Q: Which surface of the target, an LLM class flavin-dependent oxidoreductase, does this 69-residue minibinder cover?

Target: MGIHALGYVAETRERAVEEFYPGYAASFTKIGRERGWPPITRDHFESQIGPTGALVIGDVEEVAEKVLRHSEALGGLSRFSFQLDVAGLTHEQLMNAIDLLGNKVSPIVNKKLS

Starting binder: MKVYAYKEGHYVVIRREGKHRRKVAKIKFKEPLDVSIYDEGDKALIIIDIFLKDLENSISIRRYVDLNN

In silico complex, binder last:
């Protein structure tokens, strides 16, 4: 059983939002305009990163907690897949997020699942 | 442009070779891991699997890398 989510992690929630939101908003507003959707707003984006939202974005602890919440809701998790490349992030931003996911988020999830 | 992604012990290594400059990223992980790369035409998909303690579950990271100039 697995989940595939749009996600991003940075050293702080504020950095994660600042780095991810502009490209996310531009891409999805363009798509939404063609389909008659309203423009993406900051408030809508922040609702999607909240506890019940679809985006897994935040600092290390917030991202780890959301992974654990999804695992509990599904009766256990075999694979949680992060899709990072939706917001036009730089190579350096992507490598930093990969480092945080592997070296900080994963150990937190692993410890709490054990 | 060619992109290589592989594990080297506990490291994930991503190398890019192109006309202008070569870029290398090397990240060490504490957990067991695997790295796969798939050529999808104008992009490569890199998958990094970081295995949890039970080795049956994982956190997966999916990243696309553009191969076009």

A: It covers an exposed strand edge, roughly target Ser78 to Asp85, and the helical face beside it, from His91 onward. The binder's sixth strand pairs with that edge, while its sheet and loops lie against the helical face. All structures and effects here are computed, and none comes from experiment.

Q: What does Ala25Asp do in the binder's third strand?

A: Ala25 rests against target Met95. The mutation brings a large predicted gain and becomes the reference, the design that further mutants build on and are compared with. Asp25 hydrogen-bonds to target His91, and binder Arg16 and Arg63 also settle against that histidine. The carboxylate probably anchors this end of the helix.

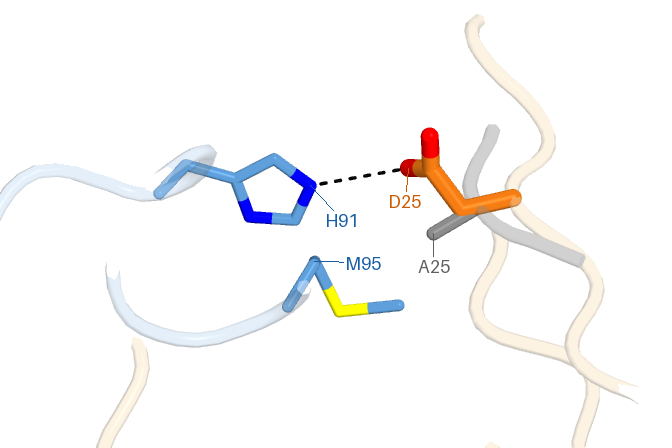
Ala25Asp beside target His91 and Met95, with the old side chain gray, the new one orange and target residues blue. These views use one predicted model apiece and draw its polar contacts as dashes; only those that persist from model to model count as bonds in the text.

Q: And Ile61Leu, in the sixth strand?

A: Ile61 sits among target Leu84, Ile98 and Leu101. This mutant is expected to be a much weaker binder. Leucine finds no steady contact, the pose shifts, and some strand pairing goes. Isoleucine's branching near the backbone likely suits both the strand and this hydrophobic patch.

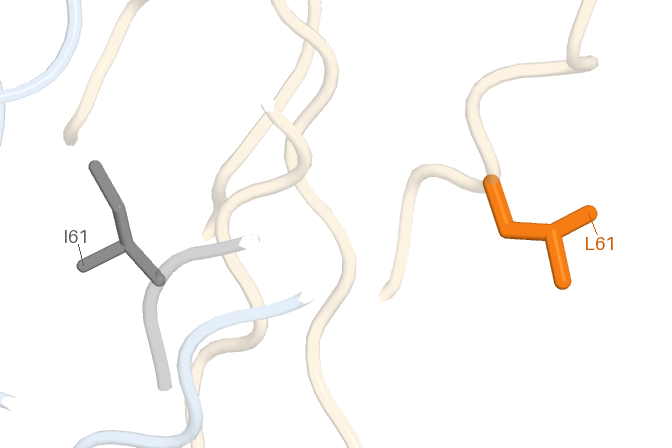
Ile61Leu, with the old binder laid onto the new pose.

Q: What about Asp25Tyr?

A: Asp25 hydrogen-bonds to target His91, and predicted affinity decreases when it is replaced. Tyrosine touches target His91 and Met95, which apparently does not make up for the missing bond.

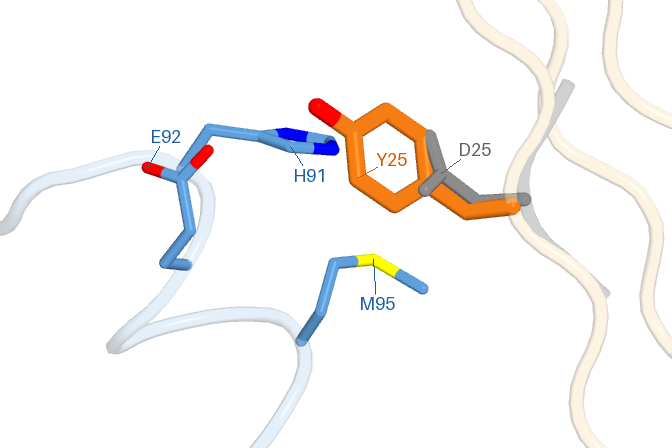
Asp25Tyr with target His91, Glu92 and Met95.

Q: How does Arg62Asp fare?

A: Arg62, in the sixth strand, pairs its backbone with target Phe82 and Leu84 and hydrogen-bonds to Gln83. The mutation is predicted to be harmful. The binder sits differently, leaving Asp62 without a steady partner. Aspartate is a poor strand former, which may unsettle the pairing.

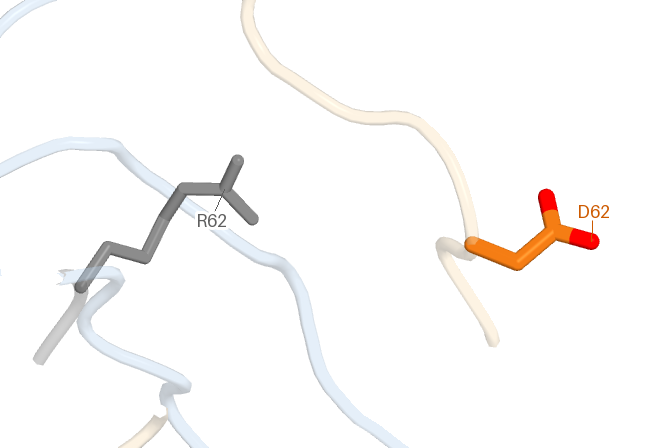
Arg62Asp, with the old binder superimposed on the new pose.

Q: And Arg62Ser?

A: It replaces the same arginine, next to target Gln83, and is predicted to be harmless. Serine keeps the backbone bonds to target Phe82 and Leu84, suggesting that these matter more than the long side chain. The reference keeps Arg62.

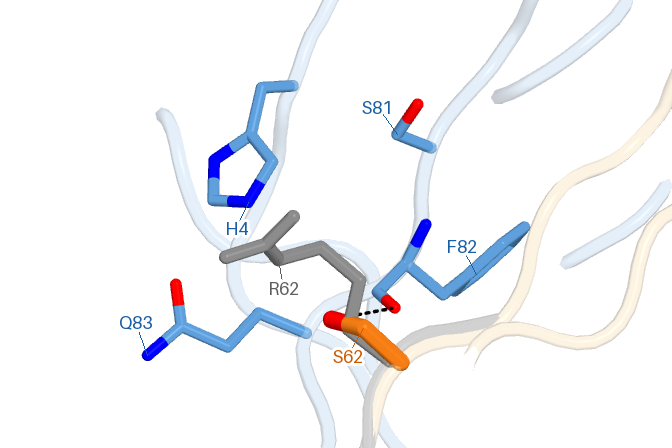
Arg62Ser with target His4, Ser81, Phe82 and Gln83.

Q: What happens with Ile27Leu and Arg63Met together?

A: Ile27, in the third strand, touches target Met95, Ile98 and Asp99. Arg63 hydrogen-bonds to target His91 and lies along Leu94 and Ile98. The pair gives a predicted loss. Leu27 no longer reaches target Met95, while Met63 trades the arginine's contacts for that residue. Either mutation could be responsible.

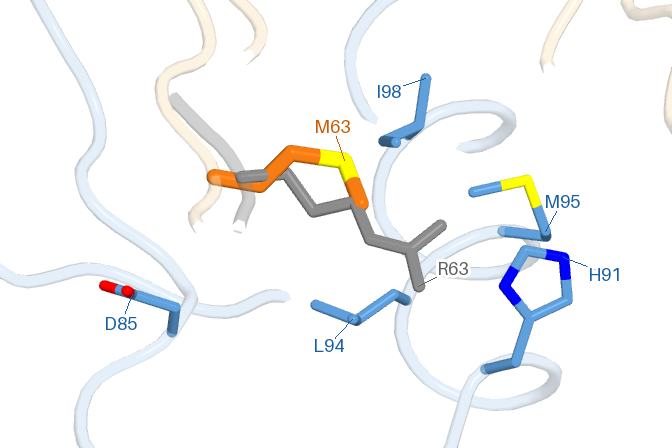
Arg63Met with target Asp85, His91, Leu94, Met95 and Ile98.

Q: What about Lys28Glu with Ile61Leu?

A: Lys28 makes a backbone hydrogen bond to target Asn103, and Ile61 fills the patch around target Leu101. Predicted affinity decreases sharply. Glu28 keeps its bond, but Leu61 again loses its hold and the pose shifts. Ile61Leu does similar damage alone, so it probably explains this result.

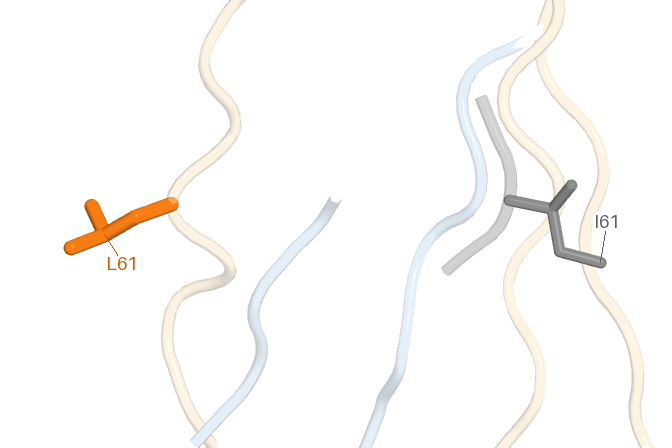
Ile61Leu in the double mutant, with the old binder laid onto the new pose.

Q: What does Arg62Gln do?

A: Arg62 contacts target Gln83 from within the paired strand. Predicted affinity is about unchanged, and the reference stays. Glutamine preserves the pairing and hydrogen-bonds to target His4, another sign that the arginine is dispensable.

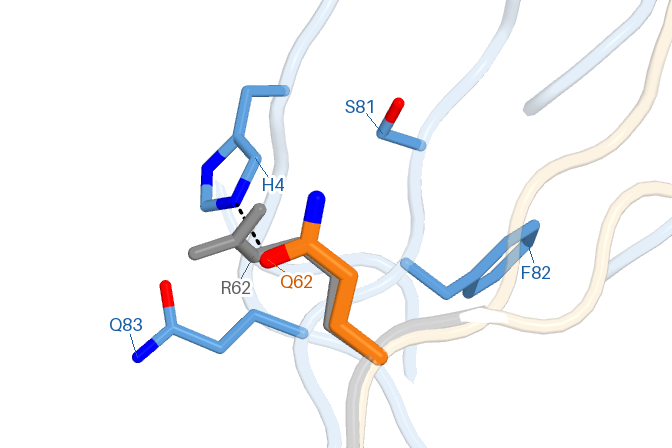
Arg62Gln with target His4, Ser81, Phe82 and Gln83.

Q: And Ile59Arg, in the same strand?

A: Ile59 nestles against target Phe82, Ser106 and Val109. The mutant is a poorer predicted binder. It adopts a different pose in which Arg59 has no steady contact, probably because a long, charged side chain fits badly in this mostly nonpolar spot.

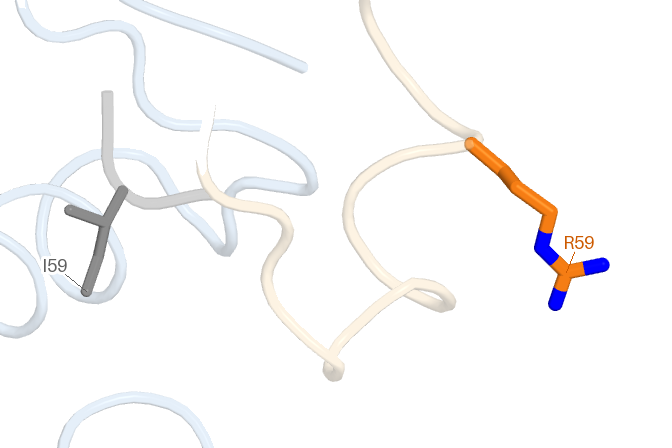
Ile59Arg, with the old binder overlaid on the new pose.

Q: How about Asp25Met?

A: Asp25 supplies a hydrogen bond to target His91, and the predicted loss is large. Like tyrosine, methionine touches target His91 and Met95 without that bond, and binder Arg62 also lets go of target Gln83. The contacts do not clearly explain why methionine costs so much more.

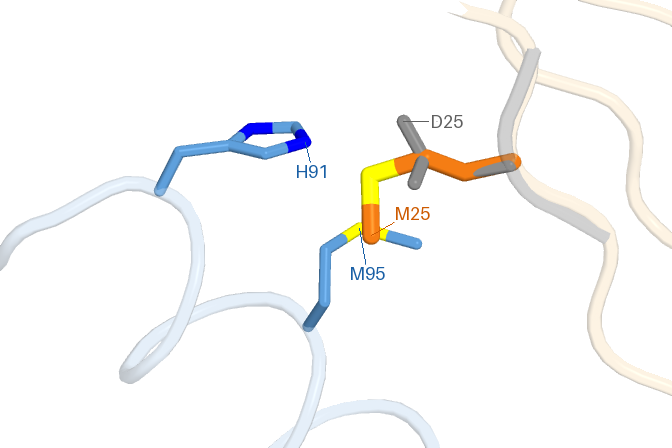
Asp25Met with target His91 and Met95.

Q: What comes of Asp49Asn with Lys53Glu?

A: Asp49, in the fifth strand, forms a salt bridge with target Arg79, and loop residue Lys53 makes a backbone hydrogen bond to target Asn110. This is a far poorer predicted binder. Asn49 only grazes Arg79, whereas Glu53 retains its bond. The lost salt bridge is the likelier cause, though neither mutation is seen alone.

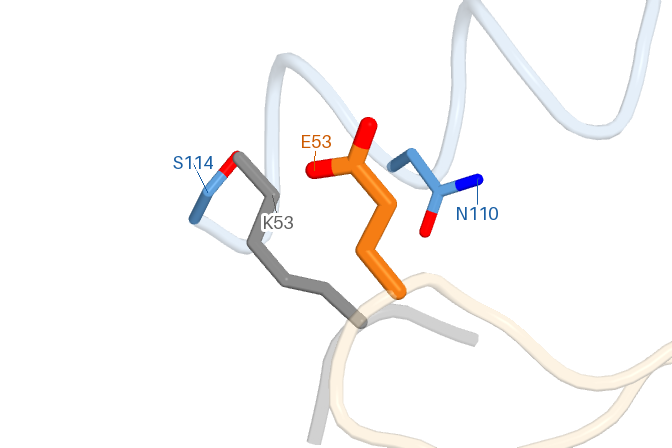
Lys53Glu with target Asn110 and Ser114.

Q: And Glu56Lys with Arg63Tyr?

A: Glu56, in a loop, has no steady target contact, while Arg63 meets target His91, Leu94 and Ile98. Predicted affinity increases, and both mutations join Asp25 in the reference. Tyr63 lies against target Leu94 and Ile98, Lys56 brushes target Ser78, and Asp25 gains contact with target Met95. An aromatic ring plausibly suits that nonpolar surface, but the credit cannot be divided.

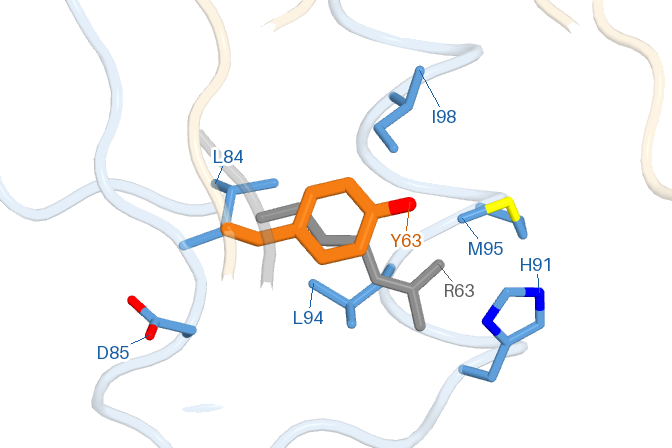
Arg63Tyr with target Leu84, Asp85, His91, Leu94, Met95 and Ile98.

Q: What does Ile61Gln do?

A: Ile61 still occupies the patch of target Leu84, Ile98 and Leu101. The mutation is predicted to be very harmful. The pose changes and Gln61 makes no lasting contact, likely because burying a polar amide there is costly.

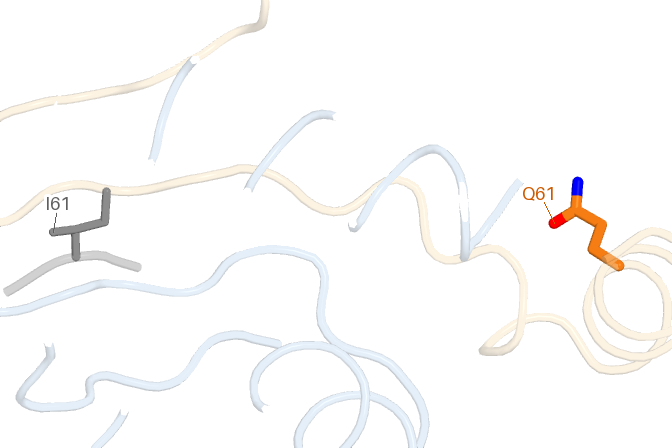
Ile61Gln, with the old binder laid onto the new pose.

Q: How do Asp25Leu and Arg62Thr fare together?

A: Asp25 bonds to target His91, and Arg62 now touches target His4 alongside its strand pairing. The mutant is expected to be a much weaker binder. Thr62 keeps the pairing. Leu25 reaches target Leu94, Met95 and Ile98, but the His91 bond goes, and binder Ile27 loses Met95 and Ile98. The single mutants point to position 25, without clearing threonine.

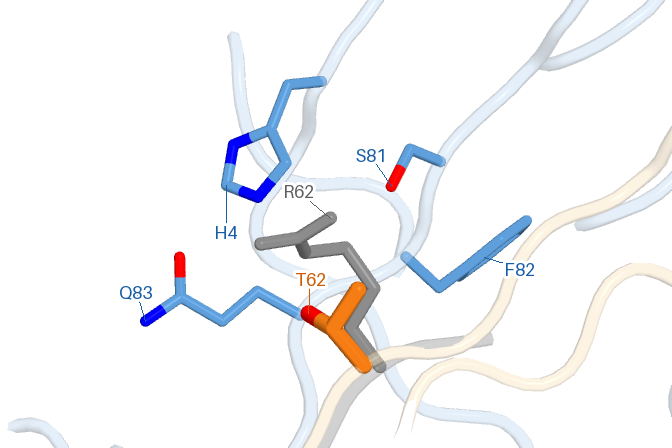
Arg62Thr with target His4, Ser81, Phe82 and Gln83.

Q: What about Glu31Leu, in a binder loop?

A: Glu31 hydrogen-bonds to target Asn110. The mutation is predicted to be helpful and enters the reference. Leucine spreads over target Ser106, Pro107 and Asn110, and elsewhere binder Lys23 gains a salt bridge with target Glu92. Covering the surface around the proline seems worth more than the polar bond.

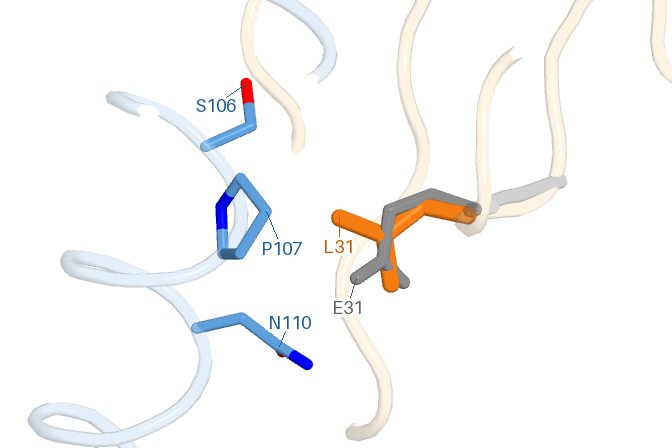
Glu31Leu with target Ser106, Pro107 and Asn110.

Q: And Ile47Glu, in the fifth strand?

A: Ile47 hardly reaches target Arg79. Predicted affinity holds about level, so the reference keeps isoleucine. Glu47 forms a salt bridge with Arg79, but the one between binder Lys23 and target Glu92 disappears. With binder Asp49 already engaging that arginine, another acid may add little.

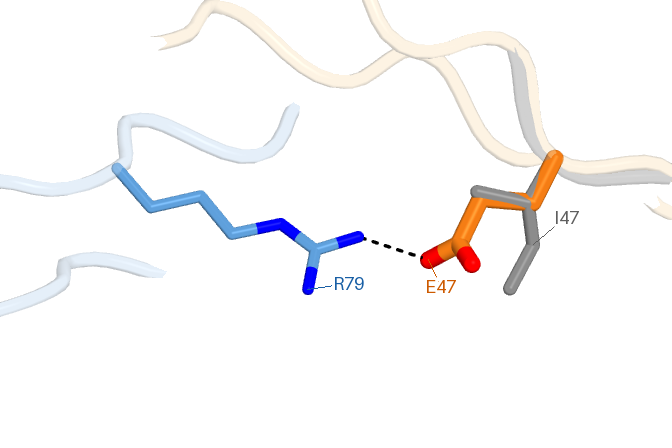
Ile47Glu with target Arg79.

Q: What happens with Phe29Asp and Leu52Phe?

A: Both sit in binder loops, Phe29 against target Ile98 and Gly102, and Leu52 against target Asn110. The result is a large predicted loss. The binder cannot be placed reliably, so there are no new contacts to interpret. Charge on a nonpolar surface or crowding by the new ring could each contribute.

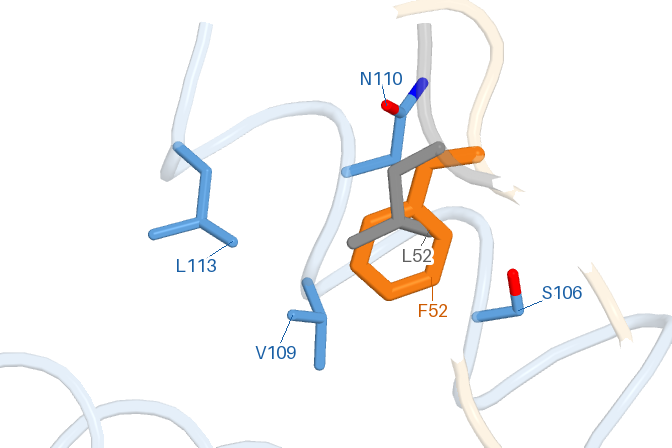
Leu52Phe with target Ser106, Val109, Asn110 and Leu113.

Q: Which design comes out best overall?

A: The one carrying Ala25Asp, Glu31Leu, Glu56Lys and Arg63Tyr. It is expected to be a much stronger binder than the start, and its interface is modelled with confidence.

Its sequence: MKVYAYKEGHYVVIRREGKHRRKVDKIKFKLPLDVSIYDEGDKALIIIDIFLKDLKNSISIRYYVDLNN

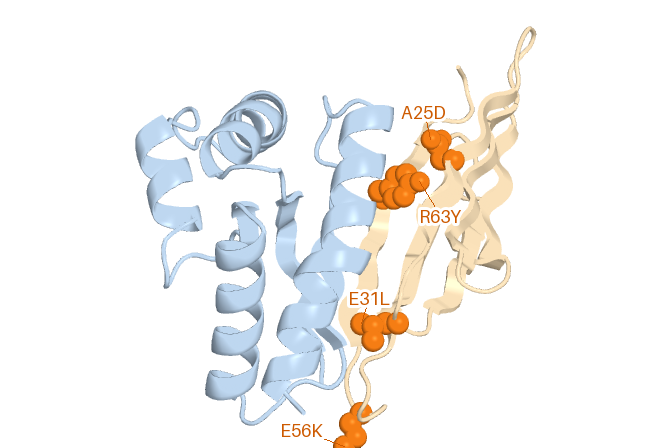
The whole final complex, with the target pale blue, the binder pale orange and side chains that differ from the start as orange spheres.

Q: So what does this target want from a binder?

A: The predictions favor a strand paired along target Ser78 to Leu84, with isoleucines at binder positions 59 and 61 filling the nonpolar surface beside it. They favor aspartate at binder 25 for target His91 and, less certainly, at binder 49 for target Arg79. Along the helical face they favor leucine at binder 31, while binder Ile27, Phe29 and Tyr63 supply nonpolar contacts whose individual worth is not isolated. Binder position 62 seems to work mainly through its backbone and accepts arginine, serine or glutamine.

In the binder, the predictions argue against aspartate at 62, arginine at 59, bulky replacements for Asp25, and glutamine or even leucine at 61, where shape appears to matter as much as hydrophobicity.